The starting design is an antibody Fv that sits against the strands and neighbouring loops of its target, an EfeO-type cupredoxin-like domain-containing protein from Gammaproteobacteria. Every structure and outcome here is computed, and none has been checked by experiment.

Target sequence: MSPCVYTPSVIEVQAGSPLTLKFNRKDASPCTETVLIPALEISASLKLNDITSVPVPALAVGKYEFHCQMQMYRGVINVV

Starting design: VH: QVQLLESGGGLVQPGGSLRLSCAASGFTFSDYGMSWVRQAPGKGLEWVSGIGPYGSSTYYADSVKGRFTISRDNSKNTLYLQMNSLRAEDTAVYYCARVSEKPSTVGGFGYWGQGTLVTVSS VL: QSVLTQPPSASGTPGQRVTISCSGSSSNGRLYFVSWYQQLPGTAPKLLIYKSKKRPSGVPDRFSGSKSGTSASLAISGLQSEDEADYYCSALDLSNGAIVFGGGTKLTVL

Here is the predicted structure of the unmutated complex.
């Protein structure tokens, strides 16, 4: 499947620390207008050629997927 | 105050077309995702279509794919629904709805218009 | 198409606590971005709960939401006669990016 990935597609962080994800949207594909982290019920829309900051609360150890609303672009936050 | 005002409803024969409009005011329109939600007389709510704040991501219920097109003009603060190949089962009140949080396409519809009635009947 | 299942009716007496359930038939049954709406006759729906348990400003705290992976619940405590209405859940279907509403629950206050 497909050429569509976030760069980086894996983000490693330590548990218990809040973070801010910054998305630099360069791809005009319609699916890249959205990003979701469903386990956290976080949703954001991304403006083309801009940086969008998505605050994420402190997380427990685990893996948290993020993807566009139709799931064509995927990534994971790996909390250790 | 957030205001959403639908227009363009009416009576149309099966196979016909209508274009619904939703005029938005009281907020920065381009910051928010929008949706159309319909309710047939005496029935429940059915989500029809949604669009991202910047207008490129669009989403449709299976029941309307290929027949309906959602769009927006952020310079006119207006949301649209082009409805083609209308069927009797499309008869409903059509609501314009705004997502509660920005910038987002999901996470609850905090603001609704009063709706516009579309009747598809011979 | 995904379906969200709600009981078609619920009832209670003033002062009671009632719950309305919402369960999914989507992939693995998990629910995401759950919202709850109240609809009084002849009016547009009103958002009560979004993101499973958040209340918008102006919604009384006697309305609360919860979620357990595959199901969600709306709880109404201190039931009042004006709570008699139709209640709908909604969730995001991750398989196609579409929002789905439940069939609705008619709440009667006895």
């Amino acid at each position: 499947m497909s050429p569509c990935v976030y760069t980086p597609s894996v983000i490693e962080v330590q548990a218990g620390s809040p973070l801010t994800l910054k998305f630099n949207r360069k791809d005009a594909s319609p699916c890249t207008e959205t990003v979701l982290i469903p386990a956290l019920e976080i949703s954001a829309s991304l403006k083309l050629n801009d940086i969008t900051s998505v605050p994420v609360p402190a997380l427990a150890v685990g893996k948290y997927e993020f993807h566009c609303q139709m799931q064509m672009y995927r990534g994971v936050i790996n909390v250790v | 105050q957030v205001q959403l005002l639908e227009s363009g409803g009416g009576l149309v024969q099966p196979g016909g077309s209508l274009r619904l409009s939703c005029a938005a005011s009281g907020f920065t329109f381009s910051d928010y995702g929008m949706s159309w939600v319909r309710q047939a007389p005496g029935k429940g709510l059915e989500w029809v279509s949604g669009i991202g704040p910047y207008g490129s991501s669009t989403y449709y219920a299976d029941s309307v794919k290929g027949r309906f097109t959602i769009s927006r003009d952020n310079s006119k603060n207006t949301l649209y629904l082009q409805m083609n190949s209308l069927r009797a089962e499309d008869t409903a009140v059509y609501y314009c709805a705004r997502v509660s949080e920005k910038p987002s396409t999901v996470g609850g519809f905090g603001y609704w218009g009063q709706g516009t009635l579309v009747t598809v009947s011979s | 198409q995904s379906v969200l299942t709600q009981p078609p009716s619920a009832s209670g007496t003033p002062g009671q606590r009632v719950t309305i359930s919402c369960s999914g038939s989507s992939s693995n049954g998990r629910l995401y971005f759950v919202s709850w709406y109240q609809q009084l006759p002849g009016t547009a729906p009103k958002l009560l709960i979004y993101k499973s348990k958040k209340r918008p400003s102006g919604v009384p705290d006697r309305f609360s939401g919860s979620k357990s992976g595959t199901s969600a619940s709306l709880a109404i405590s201190g039931l009042q006669s004006e709570d008699e209405a139709d209640y709908y859940c909604s969730a995001l279907d991750l398989s196609n990016g579409a929002i789905v509403f439940g069939g609705g629950t008619k709440l009667t206050v006895l």

Numbering runs sequentially along each chain. Binder residues are marked VH or VL, and unmarked residues belong to the target. CDR-H2 surrounds Glu33 with hydrogen bonds, while VH Tyr54 lies across Ser45, Leu46 and Lys47. CDR-H3 pairs its backbone with that of Ser45. VL Phe33 covers Leu36 and the strand from Glu41 to Ser43, and CDR-L3 reaches Pro38, Gln69 and Gln71.

VL Val34, in CDR-L1, only grazes Glu41. Is predicted binding diminished by the mutation VL V34I? No, it is undiminished, and the starting design stays. The isoleucine's backbone hydrogen-bonds to Glu41, but its extra carbon finds no surface to cover, which may be why little changes.

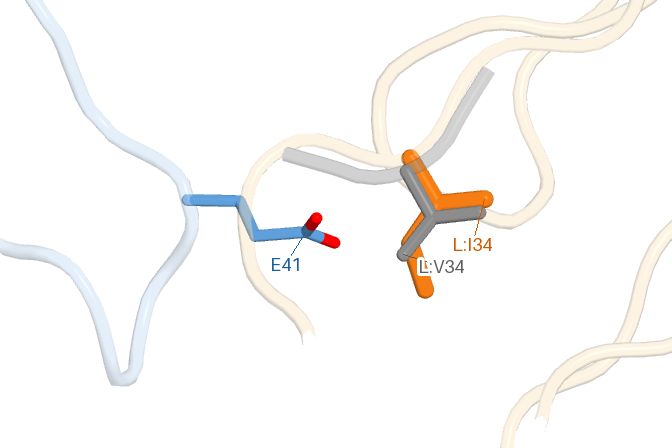
VL V34I beside Glu41, with the old side chain gray, the new one orange and target residues blue. Dashes in these pictures mark polar contacts in a single prediction; the text counts only contacts that most of the models share.

VH Tyr59, in CDR-H2, rests against Gln69 and Met70. Does VH Y59G damage the modelled interface? No, binding likely holds, though the mutation is not kept. Glycine makes no lasting contact, VH Gly55 and VH Ser57 give up hydrogen bonds to Glu33, and VH Thr105 switches from Gln69 to Thr34. The ring seems dispensable here.

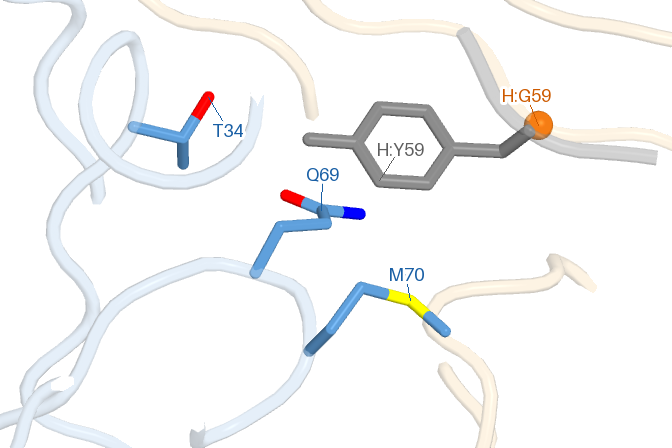
VH Y59G with Thr34, Gln69 and Met70.

VH Ser57 hydrogen-bonds to Glu33, and VL Ser52, in CDR-L2, to Glu41. Does combining VH S57D with VL S52T improve or worsen predicted binding? Neither; it looks neutral, and both serines stay. Threonine preserves the hydroxyl's bond to Glu41. Aspartate brings a negative charge close to Glu33 but gains a hydrogen bond to Thr34, so the effects may cancel.

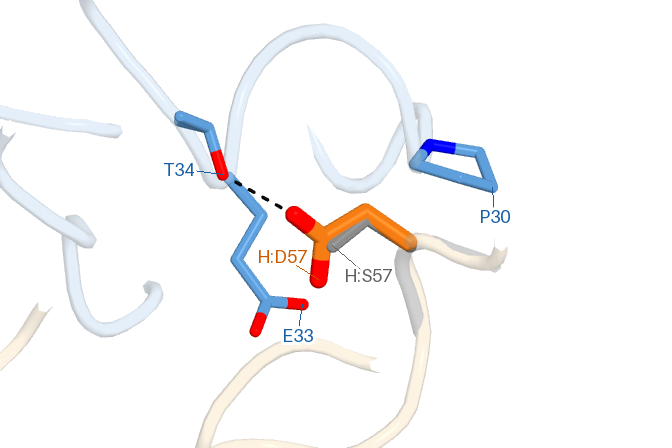
VH S57D with Pro30, Glu33 and Thr34.

VH Ser56 touches Pro30 and bonds to Glu33 through both backbone and side chain. Is VH S56G a predicted improvement or a regression? Neither; it performs on par and is set aside. Glycine retains the backbone bond to Glu33, suggesting that the serine side chain adds little.

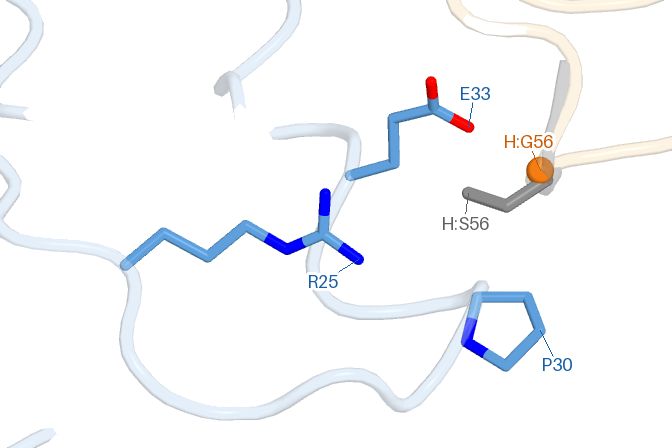
VH S56G with Arg25, Pro30 and Glu33.

VH Tyr59 meets Gln69 and Met70, while VH Pro103, in CDR-H3, lies against Ser45 and pairs with its backbone. Would VH Y59K with VH P103I be expected to bind any differently? No, essentially no differently, so neither is kept. Lysine still leans on Gln69, and isoleucine reproduces the proline's contacts. A backbone pairing needs no particular side chain, which probably explains the tolerance.

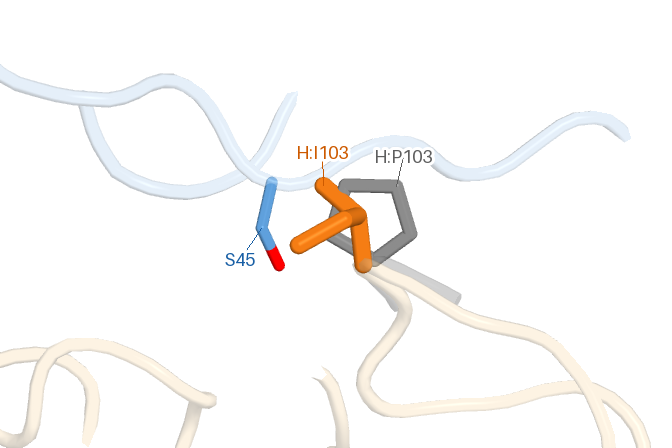
VH P103I beside Ser45.

VL Ser52 hydrogen-bonds to Glu41, and VL Ala98, in CDR-L3, has no stable contact. With VL S52F and VL A98R, is predicted binding increased, decreased or unchanged? Increased, and this becomes the best design so far. Phenylalanine lies against Glu41, perhaps covering the nonpolar stem of its side chain. Arginine stays clear of the target but could act indirectly, so the credit cannot be divided.

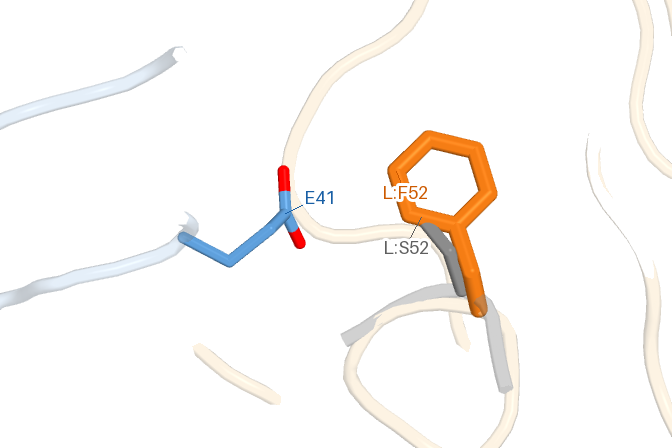
VL S52F beside Glu41.

In CDR-L3, VL Leu92 brushes Leu36 and Gln69, and VL Asn96 skims Met70. Is predicted binding diminished by VL L92W with VL N96V? Yes, and the pair is dropped. Tryptophan presses against Leu36, Pro38 and Gln69, while valine loses touch with the target. Meanwhile, VL Leu94 leaves Pro38 and VL Lys51 no longer rests on Glu41. The large ring may be displacing useful neighbours, although the valine could share the blame.

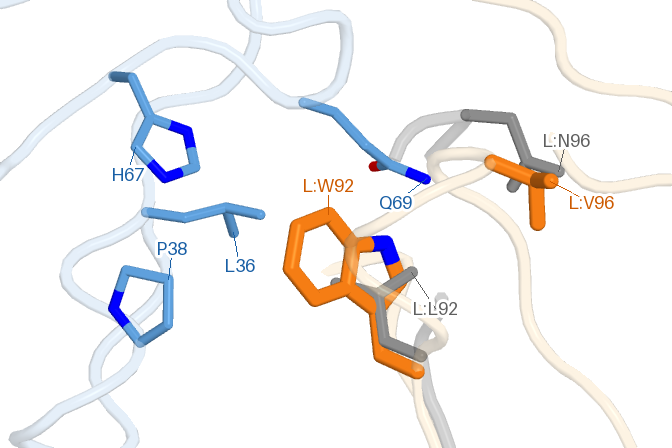
VL L92W and VL N96V with Leu36, Pro38, His67 and Gln69.

VL Phe52 covers Glu41, and the backbone of VL Gly97 bonds to Gln69. Does VL F52N with VL G97L damage the modelled interface? Yes, binding likely suffers badly, and both are discarded. The variant has no reliable placement on the target, leaving no contacts to interpret. Losing the ring could matter, as could forcing a side chain into a loop that may need glycine's flexibility.

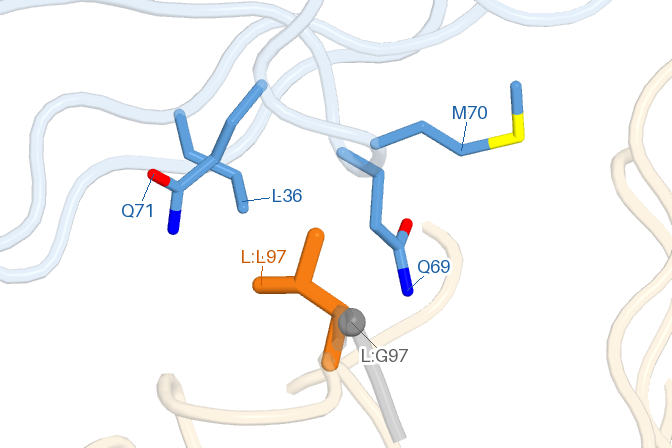
VL G97L with Leu36, Gln69, Met70 and Gln71.

VH Val106 lightly touches Leu36, Ser43 and Gln69, while VL Phe33 now spans Pro38, Glu41, Ile42 and Ser43. Does VH V106L with VL F33Y improve or worsen predicted binding? It worsens it greatly, and neither is retained. No convincing complex emerges. Both mutations add bulk near the same strands, so crowding is plausible, but their effects cannot be separated.

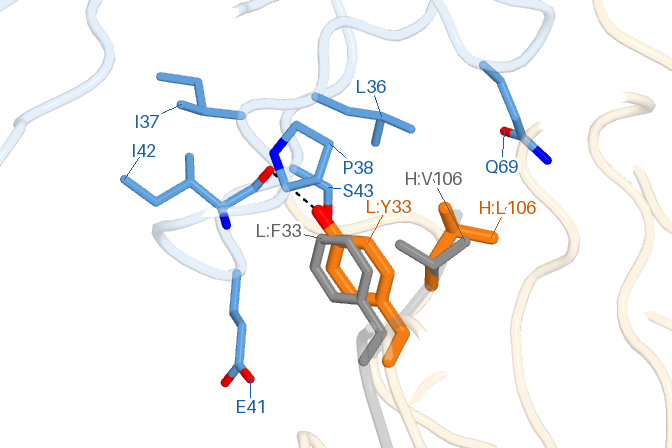
VL F33Y and VH V106L with Leu36, Pro38, Glu41, Ser43 and Gln69.

VH Tyr59 rests on Gln69 and Met70, and VL Leu92 sits at the edge of Leu36 and Gln69. Is VH Y59D with VL L92Y a predicted improvement or a regression? A regression, so it is set aside. Aspartate scarcely reaches Met70, while the new tyrosine meets Leu36 and bonds to the Gln69 backbone. As with tryptophan, VL Leu94 slips off Pro38 and VL Lys51 off Glu41. The repetition suggests that a ring at VL 92 disturbs its neighbours, though the aspartate may also cost something.

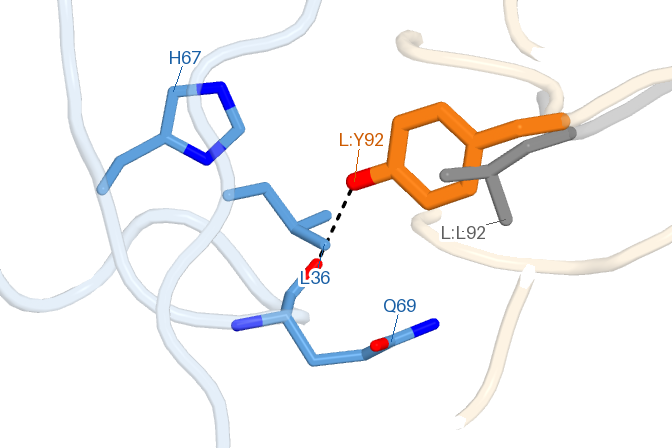
VL L92Y with Leu36, His67 and Gln69.

VL Leu92 makes only glancing contact with Leu36 and Gln69. Would VL L92P be expected to bind any differently? Yes, far more weakly, and leucine stays. The variant finds no dependable binding position. Proline restricts the backbone and removes an amide hydrogen, so it may distort CDR-L3. Together with the aromatic variants, this suggests that leucine helps hold the loop's shape.

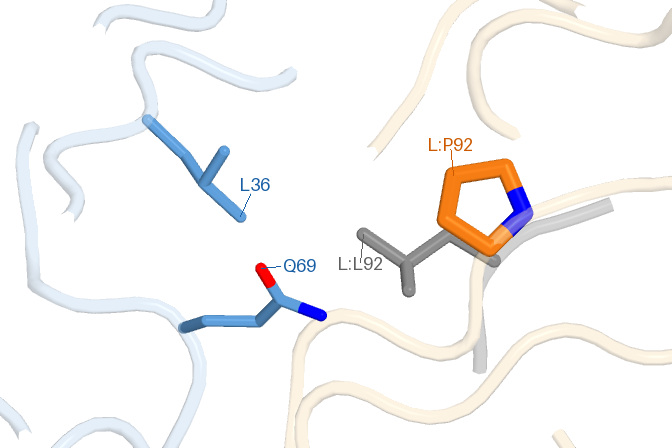
VL L92P, laid onto the earlier design's pose, with Leu36 and Gln69.

VH Ser56 hydrogen-bonds to Glu33. With VH S56D, is predicted binding increased, decreased or unchanged? Increased, making this the best design so far. Aspartate keeps the backbone bond, nestles against Glu33 and forms a salt bridge with Arg25. That attraction apparently outweighs the nearby like charge of Glu33. Neither serine nor glycine can pair with the arginine's charge, which would explain why those two behave alike.

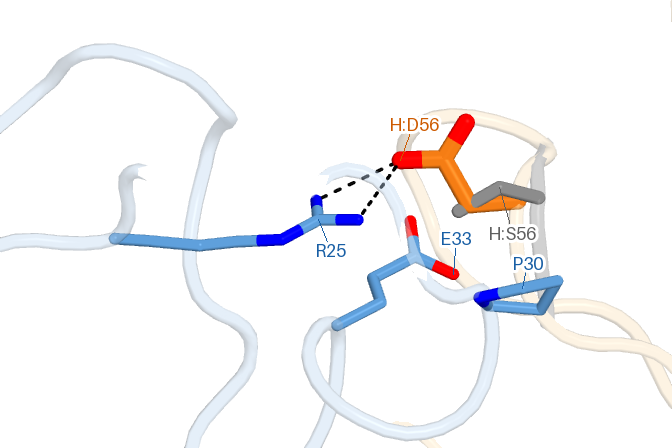
VH S56D with Arg25, Pro30 and Glu33.

In CDR-H3, VH Ser100 has no lasting contact, and VH Pro103 sits against Ser45, paired with its backbone. Is predicted binding diminished by VH S100Y with VH P103Y? No; it is enhanced, and both join the best design so far. VH Tyr103 keeps the pairing and adds a hydrogen bond from its backbone to Ser45. Neither ring settles against the target, so the gain may come from that bond or from a better-shaped loop.

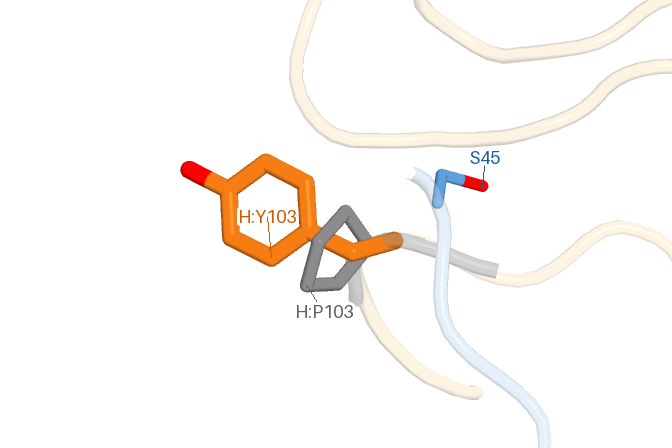
VH P103Y beside Ser45.

VH Pro53 touches Ser45, and VH Tyr54 spreads over Glu33, Ser45, Leu46 and Lys47. Does VH P53G with VH Y54R damage the modelled interface? Yes, binding likely suffers severely, and the pair is dropped. Both new residues bond to Glu33 through their backbones, but their predecessors' packing shrinks to Lys47 alone, where arginine meets a like charge. Lost coverage, repulsion and a looser loop may all contribute.

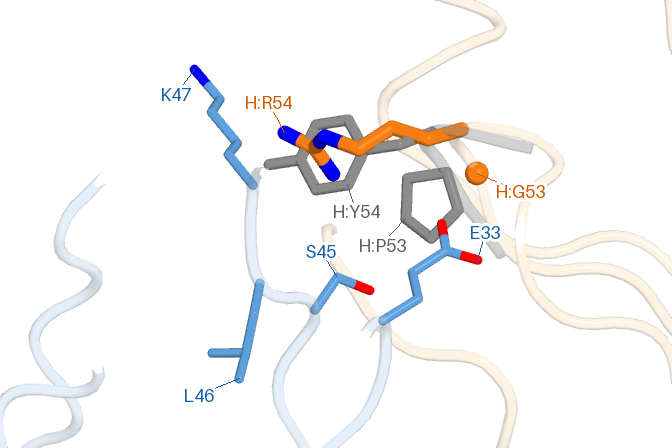
VH Y54R and VH P53G with Glu33, Ser45, Leu46 and Lys47.

VH Tyr54 covers that same patch and bonds to Glu33 through its backbone. Does VH Y54R alone improve or worsen predicted binding? It worsens it, so tyrosine stays. Arginine keeps the backbone bond but lies only against Lys47, and VH Tyr103 loses its added bond to Ser45. A broad ring probably suits this surface better than a flexible, charged chain. The drop is smaller than in the previous round, suggesting that VH Pro53 matters too, at least beside arginine.

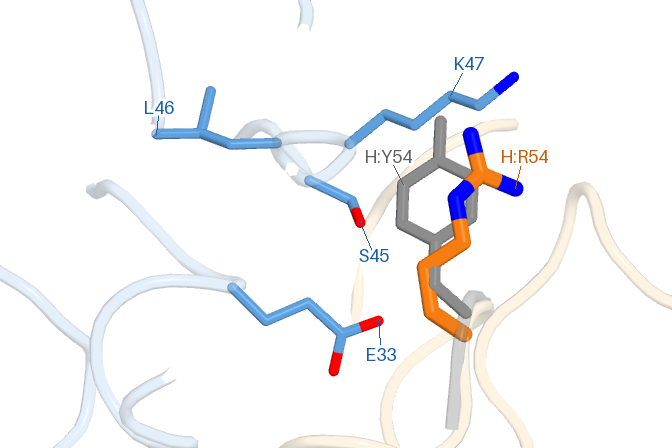
VH Y54R with Glu33, Ser45, Leu46 and Lys47.

VH Asp56 pairs with Arg25 and contacts Glu33, while the backbone of VH Tyr103 holds Ser45. Is VH D56S with VH Y103P a predicted improvement or a regression? A large regression, and neither reversal is kept. No trustworthy pose is found. Losing the salt bridge and the added Ser45 bond may contribute, but earlier designs dock with this serine and proline. VH Tyr100 is still present, so it may help only in the right company.

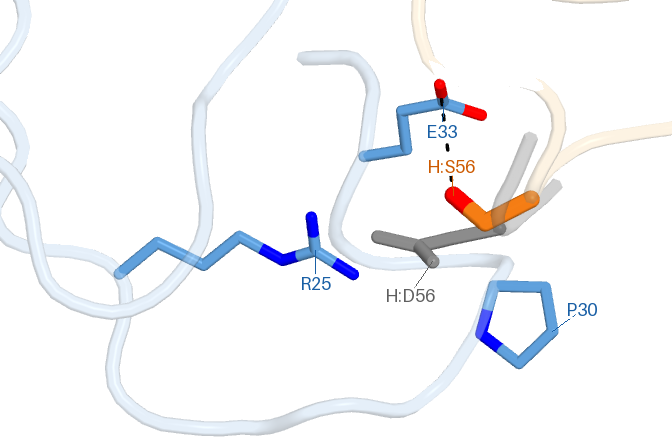
VH D56S with Arg25, Pro30 and Glu33.

VH Tyr54 lies over Glu33 and Ser45 to Lys47, and VL Phe33 over Leu36, Pro38 and Glu41 to Ser43. Would VH Y54W with VL F33G be expected to bind any differently? Yes, more weakly, so both are left out. Tryptophan preserves the tyrosine's contacts, whereas glycine only skims Glu41. VL Tyr32 picks up contacts with Glu41 and the Ile42 backbone, apparently without compensating. The missing phenylalanine is the likelier cause, though it is not tested alone.

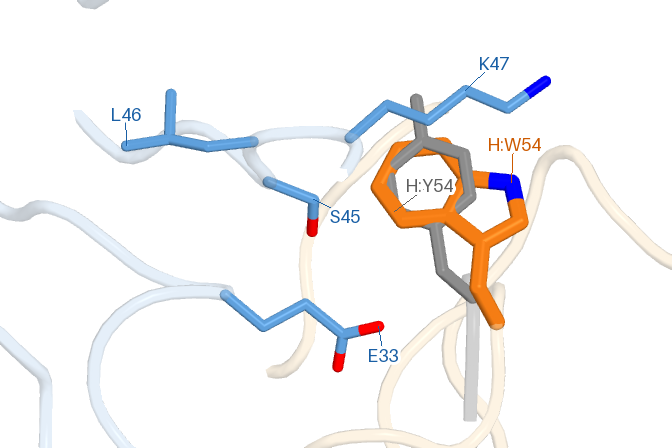
VH Y54W with Glu33, Ser45, Leu46 and Lys47.

VH Tyr59 still rests against Gln69 and Met70. With VH Y59R, is predicted binding increased, decreased or unchanged? Decreased, and tyrosine is retained. Arginine touches the same residues, while VH Gly55 and VH Ser57 lose hydrogen bonds to Glu33. Those bonds also vanish at no evident cost in the earlier glycine and lysine variants, so the contacts do not explain this result.

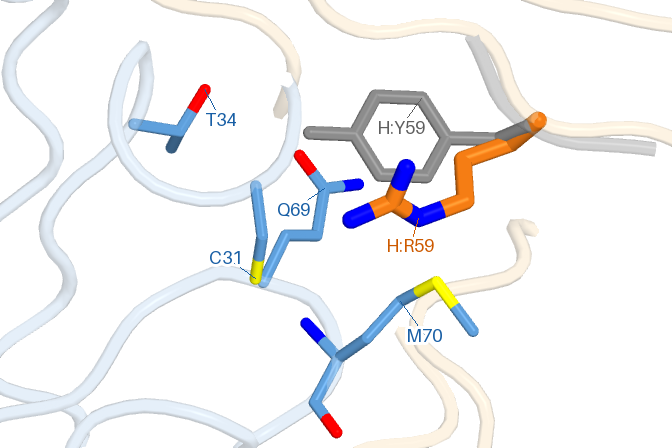
VH Y59R with Cys31, Thr34, Gln69 and Met70.

The best design overall carries VH S56D, VH S100Y, VH P103Y, VL S52F and VL A98R. It is predicted to bind far better than the starting design, with moderate confidence in the modelled interface.

Final design: VH: QVQLLESGGGLVQPGGSLRLSCAASGFTFSDYGMSWVRQAPGKGLEWVSGIGPYGDSTYYADSVKGRFTISRDNSKNTLYLQMNSLRAEDTAVYYCARVYEKYSTVGGFGYWGQGTLVTVSS VL: QSVLTQPPSASGTPGQRVTISCSGSSSNGRLYFVSWYQQLPGTAPKLLIYKFKKRPSGVPDRFSGSKSGTSASLAISGLQSEDEADYYCSALDLSNGRIVFGGGTKLTVL

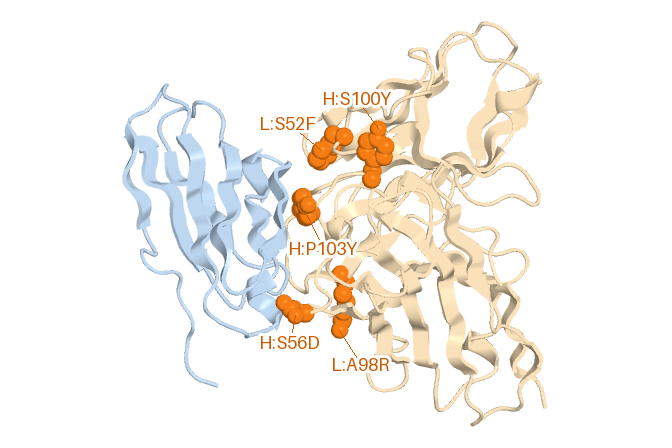
The whole final complex, with the target pale blue, the binder pale orange and side chains that differ from the start as orange spheres.

The predictions favor a binder that surrounds Glu33 with CDR-H2 hydrogen bonds and offers Arg25 an acidic partner at VH 56, the clearest gain from a single mutation. They favor an aromatic ring at VH 54 over Ser45 to Lys47, with proline before it, and a backbone at VH 103 free to bond with Ser45. Phenylalanine appears to suit VL 33, across Leu36, Pro38 and Glu41 to Ser43, and VL 52, against Glu41. That evidence comes from paired mutations, as does the case for tyrosine at VH 100 and 103 and arginine at VL 98.

Near Gln69, the predictions favor keeping leucine at VL 92 and, more tentatively, glycine at VL 97. They argue against arginine at VH 54 or 59, proline or large rings at VL 92, and enlarging VL 33 and VH 106 together. On this target, added contact seems to help only when the neighbouring residues can keep their hold.